Q: A histidine sits beside a phenylalanine in a loop of the target, a SnoaL-like domain-containing protein from Mycobacteriaceae. Consider an antibody Fv facing that region.

The target sequence is MTAAVSSAGRLSREAAMAGDKDAWLALFADDAIVEDPIGPSHFDPEGRGHRGKAAIARFFDMAIAPSQLEFHFDKTYVCGDEEANVGHIVIVASGYRVVAEGVFTYRVNADGKIVALRAYWELDKAAASAQPV

The Fv starts as VH: QVQLVQSGAEMKKPGASVKVSCKASGYTFTHSYIHWVRQAPGQGLEWMGWIDPYDGEANYAQKFQDWVTMTRDTSINTAYMELRLRSDDTAVYYCARTLYFIFLSAMTDWGQGTLVTVSS VL: DIQMTQSPSFLSASVGDRVTITCRASQGIRFELAWYQQKPGKAPKLLIYAAKILARGVPSRFGGSGSGTEFTLTISSLQPEDFATYYCQQDKSSDYTFGPGTKVEIK

Co-folded model of the target and the binder:
């Protein structure tokens, strides 16, 4: 038996790897938040996250659609409606390969829709990992 | 290949407006911010602001907040910078895009520049 | 606003010289610094991003270092095509401030 949050997380990663925007967006609640990474970044200069389907769709177009992604999670913890994954994401875009190492979390509502996707990784360490491909 | 092609040089009087265009090709236009950077003769680079072509949201440097307008037309993959000119606004105006996901905000691709000359 | 300074403003060097250019930010910007090369009449060209990572196609004689508030661009053996003006730029804040530039000329 698979927890709803684990199914939502798996489908989210599968849709992202496939570049399937419609399938990916369908997994989110209308008022969901995506923070990837958490905190200020140039996609999210104030670090308040991408809230609501319009903002989350924009995040997909800007960050996910131009990328080839691989997810490598070493440990997973499921606690109620939340899941935390420890590992890394390999990101290939624009002729470079980058590794984002950290903790990747999902929370779902009662309908099994993602209400929060929060990724704990450090911009400087990921940028330092960049290699030409 | 990524290309940013700007409109041609302009000669203007103080008080006139100029609208410089920047046509993008070789990538999905709505996936990258477009920055505008100017350079007065013999001077350094001065950041003016960026526009997000996805939704048209613009962020201006404080110095330019009240007299520059950045827009775009996604049907022709073109960004615009419109400026109400003063006598000291003679400069080359560049557009540039960022590969924001991996390289944060580094400006990887630049237009050829548009010389705007303001003379009385 | 994060203020950027560069030193020297100008330097004269010969082919084969090692050149060092310093950039300083008024507050911490971690690794979020880029370097650009600009030749007369041309658009700037990205050399280095994230303080030390060479952009695609940039020769290995270019190197970047530093973090926080102090950063260095080094050209290990200056070539004729390297005579240009070099700009640093912070990309941590939403205002993307450039340094004033360092002009490298032939001696």
């Amino acid at each position: 038996m698979t927890a709803a949050v684990s199914s939502a997380g798996r489908l989210s990663r599968e849709a992202a790897m496939a570049g399937d925007k419609d399938a990916w967006l369908a997994l989110f609640a209308d008022d969901a938040i995506v923070e990837d990474p958490i905190g200020p970044s140039h996609f999210d200069p104030e670090g308040r996250g991408h809230r609501g389907k319009a903002a989350i769709a924009r995040f997909f177009d800007m960050a996910i659609a131009p990328s080839q992604l691989e997810f490598h999670f070493d440990k997973t913890y499921v606690c109620g409606d939340e899941e935390a994954n420890v590992g890394h994401i390999v990101i290939v875009a624009s002729g470079y390969r980058v590794v984002a190492e950290g903790v990747f979390t999902y929370r779902v509502n009662a309908d099994g829709k993602i209400v929060a996707l929060r990724a704990y990784w450090e911009l400087d360490k990921a940028a330092a990992s960049a290699q030409p491909v | 290949q990524v290309q940013l092609v700007q409109s041609g040089a302009e000669m203007k009087k103080p008080g006139a407006s100029v609208k410089v265009s920047c046509k993008a090709s070789g990538y999905t236009f709505t996936h990258s911010y477009i920055h505008w950077v100017r350079q007065a003769p013999g001077q350094g680079l001065e950041w003016m602001g960026w526009i997000d072509p996805y939704d048209g949201e613009a962020n201006y440097a404080q110095k330019f907040q009240d007299w520059v307008t950045m827009t775009r037309d996604t049907s022709i993959n073109t960004a615009y910078m419109e400026l109400r000119l003063r006598s000291d606004d003679t400069a080359v105006y560049y557009c540039a895009r960022t590969l924001y996901f991996i390289f944060l905000s580094a400006m990887t691709d630049w237009g050829q520049g548009t010389l705007v000359t303001v003379s009385s | 606003d994060i203020q950027m300074t560069q030193s020297p403003s100008f330097l004269s060097a010969s082919v084969g010289d090692r050149v060092t250019i310093t950039c300083r930010a008024s507050q911490g910007i971690r690794f979020e610094l880029a370097w650009y090369q600009q030749k007369p009449g041309k658009a700037p060209k990205l050399l280095i991003y994230a303080a030390k990572i060479l952009a695609r196609g940039v020769p290995s004689r270019f190197g970047g270092s530093g973090s926080g508030t102090e950063f260095t661009l080094t050209i290990s053996s200056l070539q004729p095509e390297d005579f240009a003006t070099y700009y640093c730029q912070q990309d941590k804040s939403s205002d993307y401030t450039f340094g004033p530039g360092t002009k490298v000329e032939i001696k």

How does it sit?

A: Every structure and binding effect here is computed, not measured. With each chain numbered sequentially, heavy Y100 rests against target F43 and M62, and heavy D52 forms a salt bridge with target R58. Binder residues are always marked heavy or light; the others are the target's.

Q: The first trial combines heavy H31N and light F31Y. The histidine lies against D61 and hydrogen-bonds to its backbone, while the phenylalanine touches D124 and A127. What happens?

A: Predicted binding is about the same, so the start remains the working design. The asparagine reproduces the histidine's contacts, and the tyrosine keeps D124 but leaves A127. Similar side chains seem to be doing similar jobs.

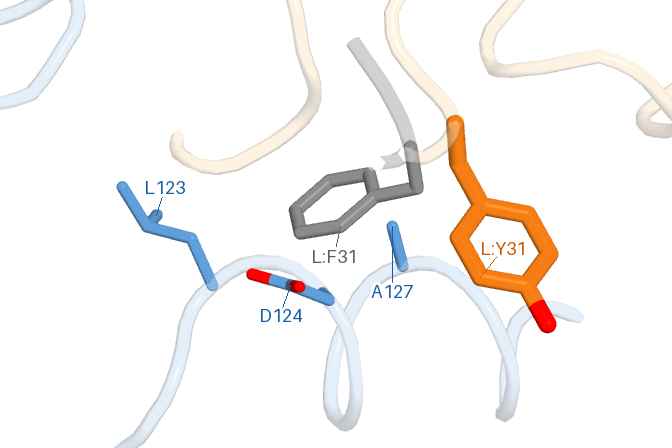
Light F31Y near L123, D124 and A127, with the old side chain gray, the new one orange and target residues blue. These views use one predicted model apiece and draw its polar contacts as dashes; the text follows the consensus of the predictions, so the two can differ.

Q: What about heavy H31N alone, replacing that histidine at D61?

A: Again the prediction hardly moves, and the mutation is set aside. This time the asparagine touches M62 and lacks the hydrogen bond to D61, which suggests that bond matters little.

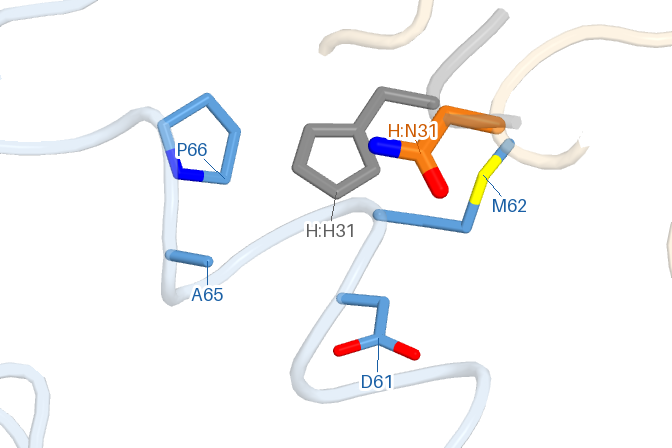
Heavy H31N with D61, M62, A65 and P66.

Q: Light I53, in CDR-L2, only grazes A128 and A130. How does light I53L fare?

A: It is predicted to bind more tightly and becomes the working design. The leucine settles against Y96 and A130, and the pose shifts: heavy F103 meets A126, and heavy S105 touches H42 and hydrogen-bonds to it through backbone. Branching farther from the main chain probably suits this spot, though the gain may be spread across the interface.

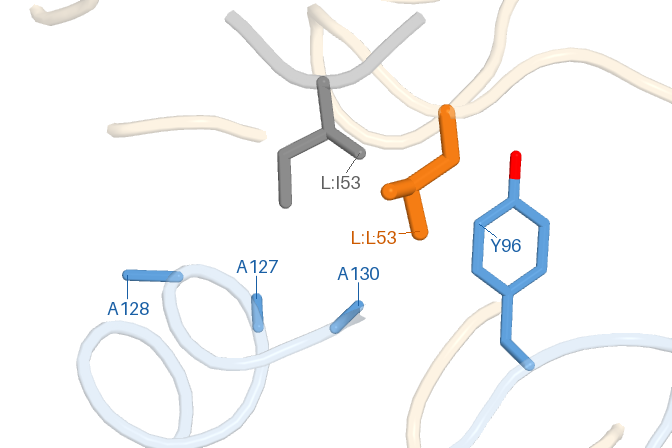
Light I53L with Y96, A127, A128 and A130.

Q: Now heavy H31N comes with light E32F. The histidine currently touches D61 and M62, and the glutamate hydrogen-bonds to H42. What is the result?

A: This pair is predicted to bind more tightly, and both mutations are kept. Light F32 lies against H42, heavy N31 retains only M62, and light R30 gains a salt bridge to D124. An aromatic ring may suit the histidine better than a carboxylate that is costly to bury. The earlier neutral result for heavy H31N points toward light E32F, but that mutation is never tested alone.

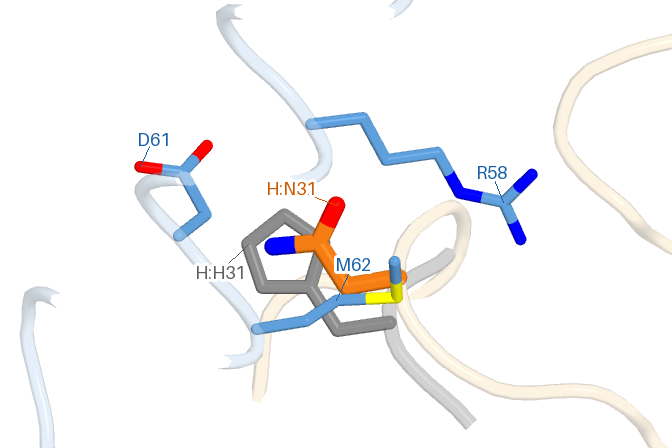
Heavy H31N with R58, D61 and M62.

Q: Heavy Y54, in CDR-H2, leans on R58. What does heavy Y54F do?

A: Without the hydroxyl, the Fv is predicted to bind more tightly, so the change carries forward. The ring keeps R58 and adds A54, and a wholly nonpolar side chain plausibly fits this helix face better. Elsewhere, heavy Y33 reaches P45, while light K52 loses a hydrogen bond to the A128 backbone.

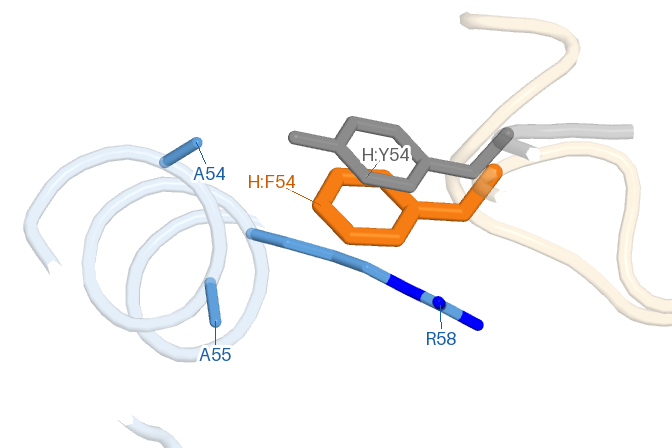
Heavy Y54F with A54, A55 and R58.

Q: Take light L53Y with light L54Y. The first leucine contacts Y96 and A130, and the second has a backbone hydrogen bond with Y96. How do tyrosines compare?

A: They are rejected, as this variant is predicted to bind much more weakly. Light Y53 touches A128 instead, and light Y54 has no lasting contact. The pose moves, and heavy S105 and light D91 lose their backbone hydrogen bonds with H42. The rings may be too bulky here, although either could be responsible.

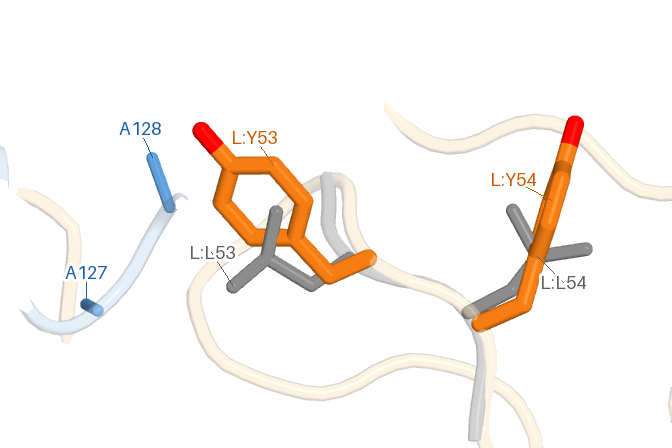
Light L53Y and L54Y with A127 and A128, the old binder overlaid on the new pose.

Q: Heavy Y33 touches P45, whereas heavy L99 now has no stable contact with the target. What follows from heavy Y33F plus heavy L99N?

A: The resulting Fv is predicted to bind more tightly, and it takes over as the working design. Heavy F33 still meets P45, and heavy N99 still holds nothing steadily. The contacts do not explain the gain or show which mutation provides it.

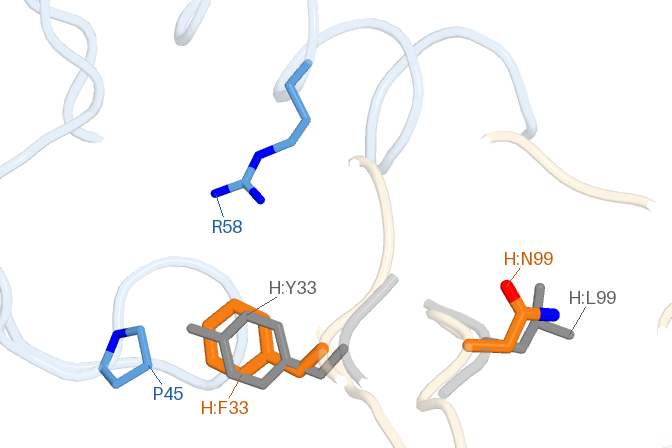
Heavy Y33F and L99N with P45 and R58.

Q: Another trial joins heavy I102P, light R30G and light F31Y. The isoleucine covers I91, A93, Y96 and V98, the arginine forms a salt bridge with D124, and the phenylalanine touches L123, D124 and A127. Where does that lead?

A: To a design that is predicted to bind more tightly, so all three stay. The proline keeps I91 and A93, and the glycine only brushes D124. Light Y31 makes a backbone hydrogen bond with D124 and touches A128, light F32 extends to L123 and D124, and light K52 rests on A128. Proline might stiffen CDR-H3 while glycine lets CDR-L1 settle against the helix, but their contributions cannot be separated.

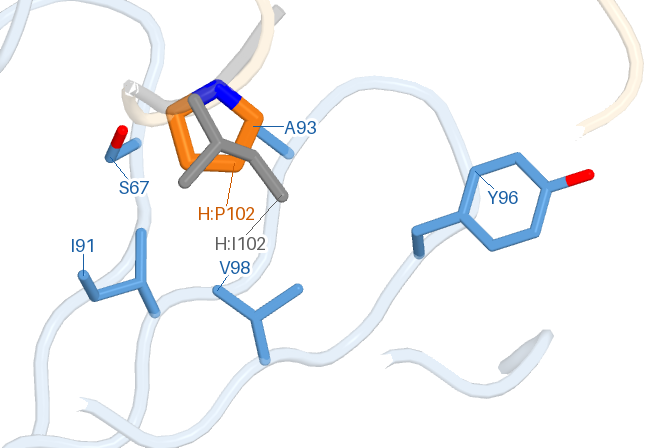
Heavy I102P with S67, I91, A93, Y96 and V98.

Q: Heavy F54 now spans A54, A55 and R58, and light Y31 engages D124 and A128. What about heavy F54D with light Y31R?

A: That combination is predicted to bind far more weakly and is dropped. Both residues form salt bridges, heavy D54 with R58 and light R31 with D124, and the arginine retains the tyrosine's contacts. However, the aspartate abandons A54 and A55. Exposed charge pairs probably repay too little for the loss of the rings.

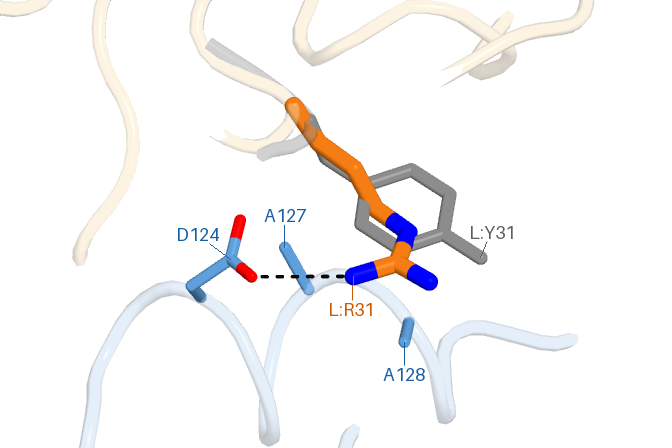
Light Y31R with D124, A127 and A128.

Q: Heavy F33 sits against F43 and P45, and light D91 has a backbone hydrogen bond with H42. How do heavy F33R and light D91G turn out?

A: With these, the Fv is predicted to bind much more weakly, and neither is kept. The arginine holds P45 and hydrogen-bonds to the H42 backbone but gives up F43. The glycine preserves its backbone bond. Also lost are the contacts of heavy E57 with R48, heavy P102 with I91 and heavy F103 with W121. A charge may disrupt this nonpolar patch, or glycine may loosen CDR-L3.

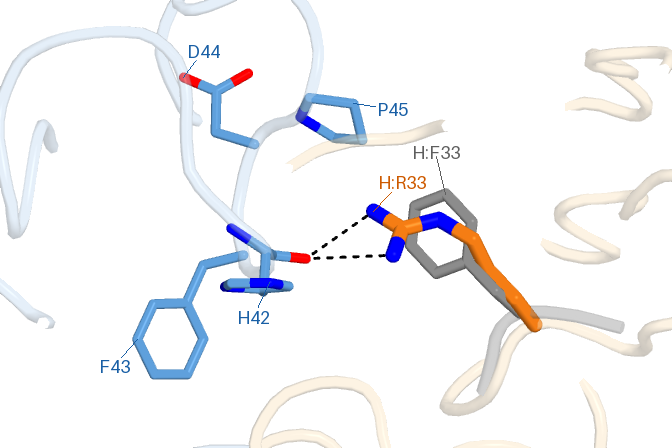
Heavy F33R with H42, F43, D44 and P45.

Q: Suppose heavy F54M is paired with light D91Y, replacing the ring on A54, A55 and R58 and the aspartate linked to H42?

A: It is predicted to bind about as tightly, so the working design stands. Methionine covers the same residues, consistent with a preference for nonpolar bulk. Light Y91 keeps the backbone bond and leans on H42, and heavy F103 gains a backbone bond there, while heavy S105 loses its hold. These exchanges may cancel.

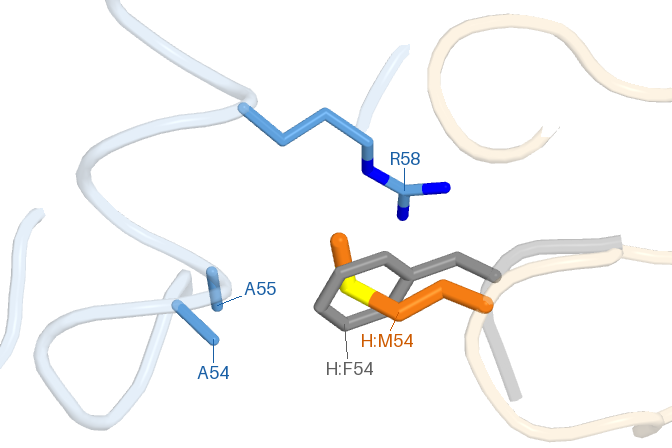
Heavy F54M with A54, A55 and R58.

Q: Heavy E57 forms a salt bridge with R48 but lies near the like-charged E46. Light K52 touches A128 and hydrogen-bonds to its backbone. What do heavy E57K and light K52E do?

A: Reversing both charges gives a variant that is predicted to bind more weakly, and it is discarded. Heavy K57 trades R48 for a salt bridge with E46, while light E52 has no persistent contact. One possible cause is that glutamate cannot donate a hydrogen bond to a backbone carbonyl, though the lost R48 pairing could matter too.

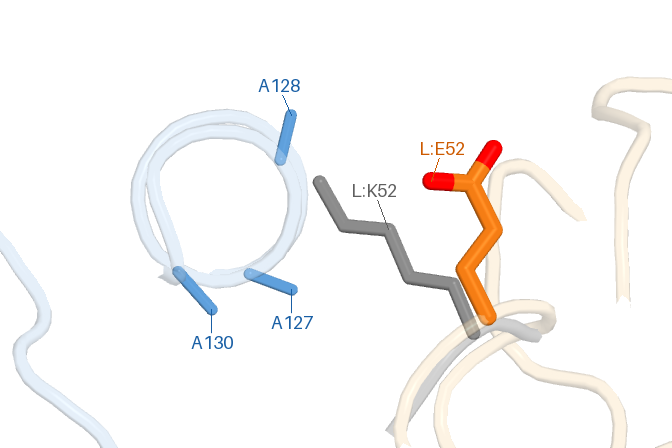
Light K52E with A127, A128 and A130.

Q: And light K52H alone, replacing that lysine at A128?

A: No appreciable change in binding is predicted, so lysine stays. The histidine hydrogen-bonds to the A127 backbone and touches A130. A different donor can apparently serve at this helix end.

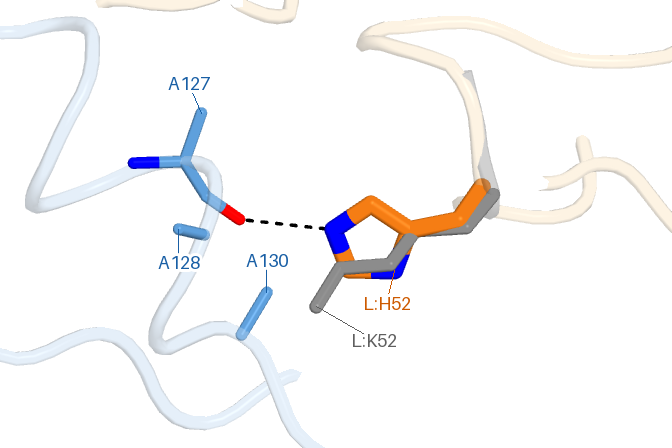
Light K52H with A127, A128 and A130.

Q: Consider heavy E57Y, heavy S105Q and light Y31D. The glutamate pairs with R48 near E46, the serine nestles against H42 with side-chain and backbone hydrogen bonds, and the tyrosine holds D124 and A128. What is the effect?

A: This variant is predicted to bind far more weakly and is not adopted. Heavy Y57 touches E46, with no salt bridge. Heavy Q105 reaches F43 and stays on H42, but only its backbone bond survives. Light D31 scarcely meets the helix, perhaps repelled by D124, and light F32 loses H42. Any of the mutations could contribute.

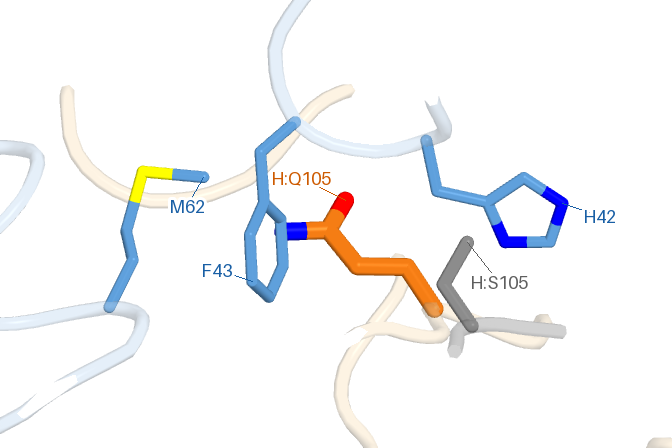
Heavy S105Q with H42, F43 and M62.

Q: Which design comes out best overall?

A: The one carrying heavy H31N, Y33F, Y54F, L99N and I102P with light R30G, F31Y, E32F and I53L. It is predicted to bind much more tightly than the start, and its interface is modelled with confidence.

Its sequence is VH: QVQLVQSGAEMKKPGASVKVSCKASGYTFTNSFIHWVRQAPGQGLEWMGWIDPFDGEANYAQKFQDWVTMTRDTSINTAYMELRLRSDDTAVYYCARTNYFPFLSAMTDWGQGTLVTVSS VL: DIQMTQSPSFLSASVGDRVTITCRASQGIGYFLAWYQQKPGKAPKLLIYAAKLLARGVPSRFGGSGSGTEFTLTISSLQPEDFATYYCQQDKSSDYTFGPGTKVEIK

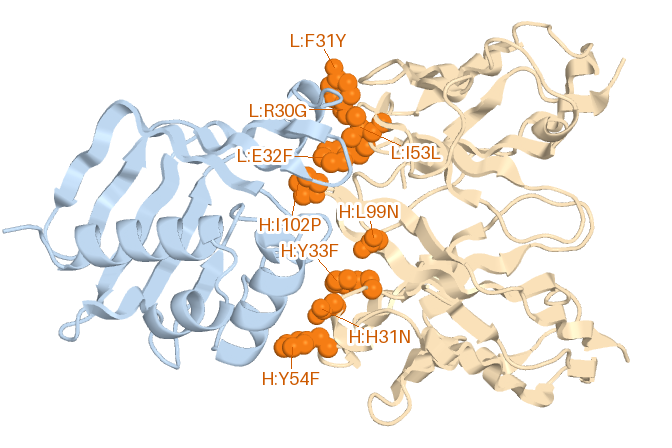
The whole final complex, with the target pale blue, the binder pale orange and side chains that differ from the start as orange spheres.

Q: What does this target want from a binder?

A: The predictions favor nonpolar cover around a hydrogen-bonded H42. That histidine takes a small polar residue at heavy 105, an aromatic at light 32 and a backbone bond from light 91. Aromatics at heavy 33, 100 and 103 surround F43, though only the first position is varied. Heavy 54 suits phenylalanine or methionine against A54, A55 and R58, light 53 suits leucine beside Y96, and heavy 102 accepts proline against I91 and A93. Along the helix from D124 to A128, the favored designs have an aromatic at light 31 and a hydrogen-bond donor at light 52. Heavy D52 and E57 pair with R58 and R48.

The predictions disfavor paired tyrosines at light 53 and 54, reversing the charges at heavy 57 and light 52 together, and replacing interface aromatics with charged residues, even when salt bridges result. These warnings all come from combined mutations, so blame at any single position remains an inference.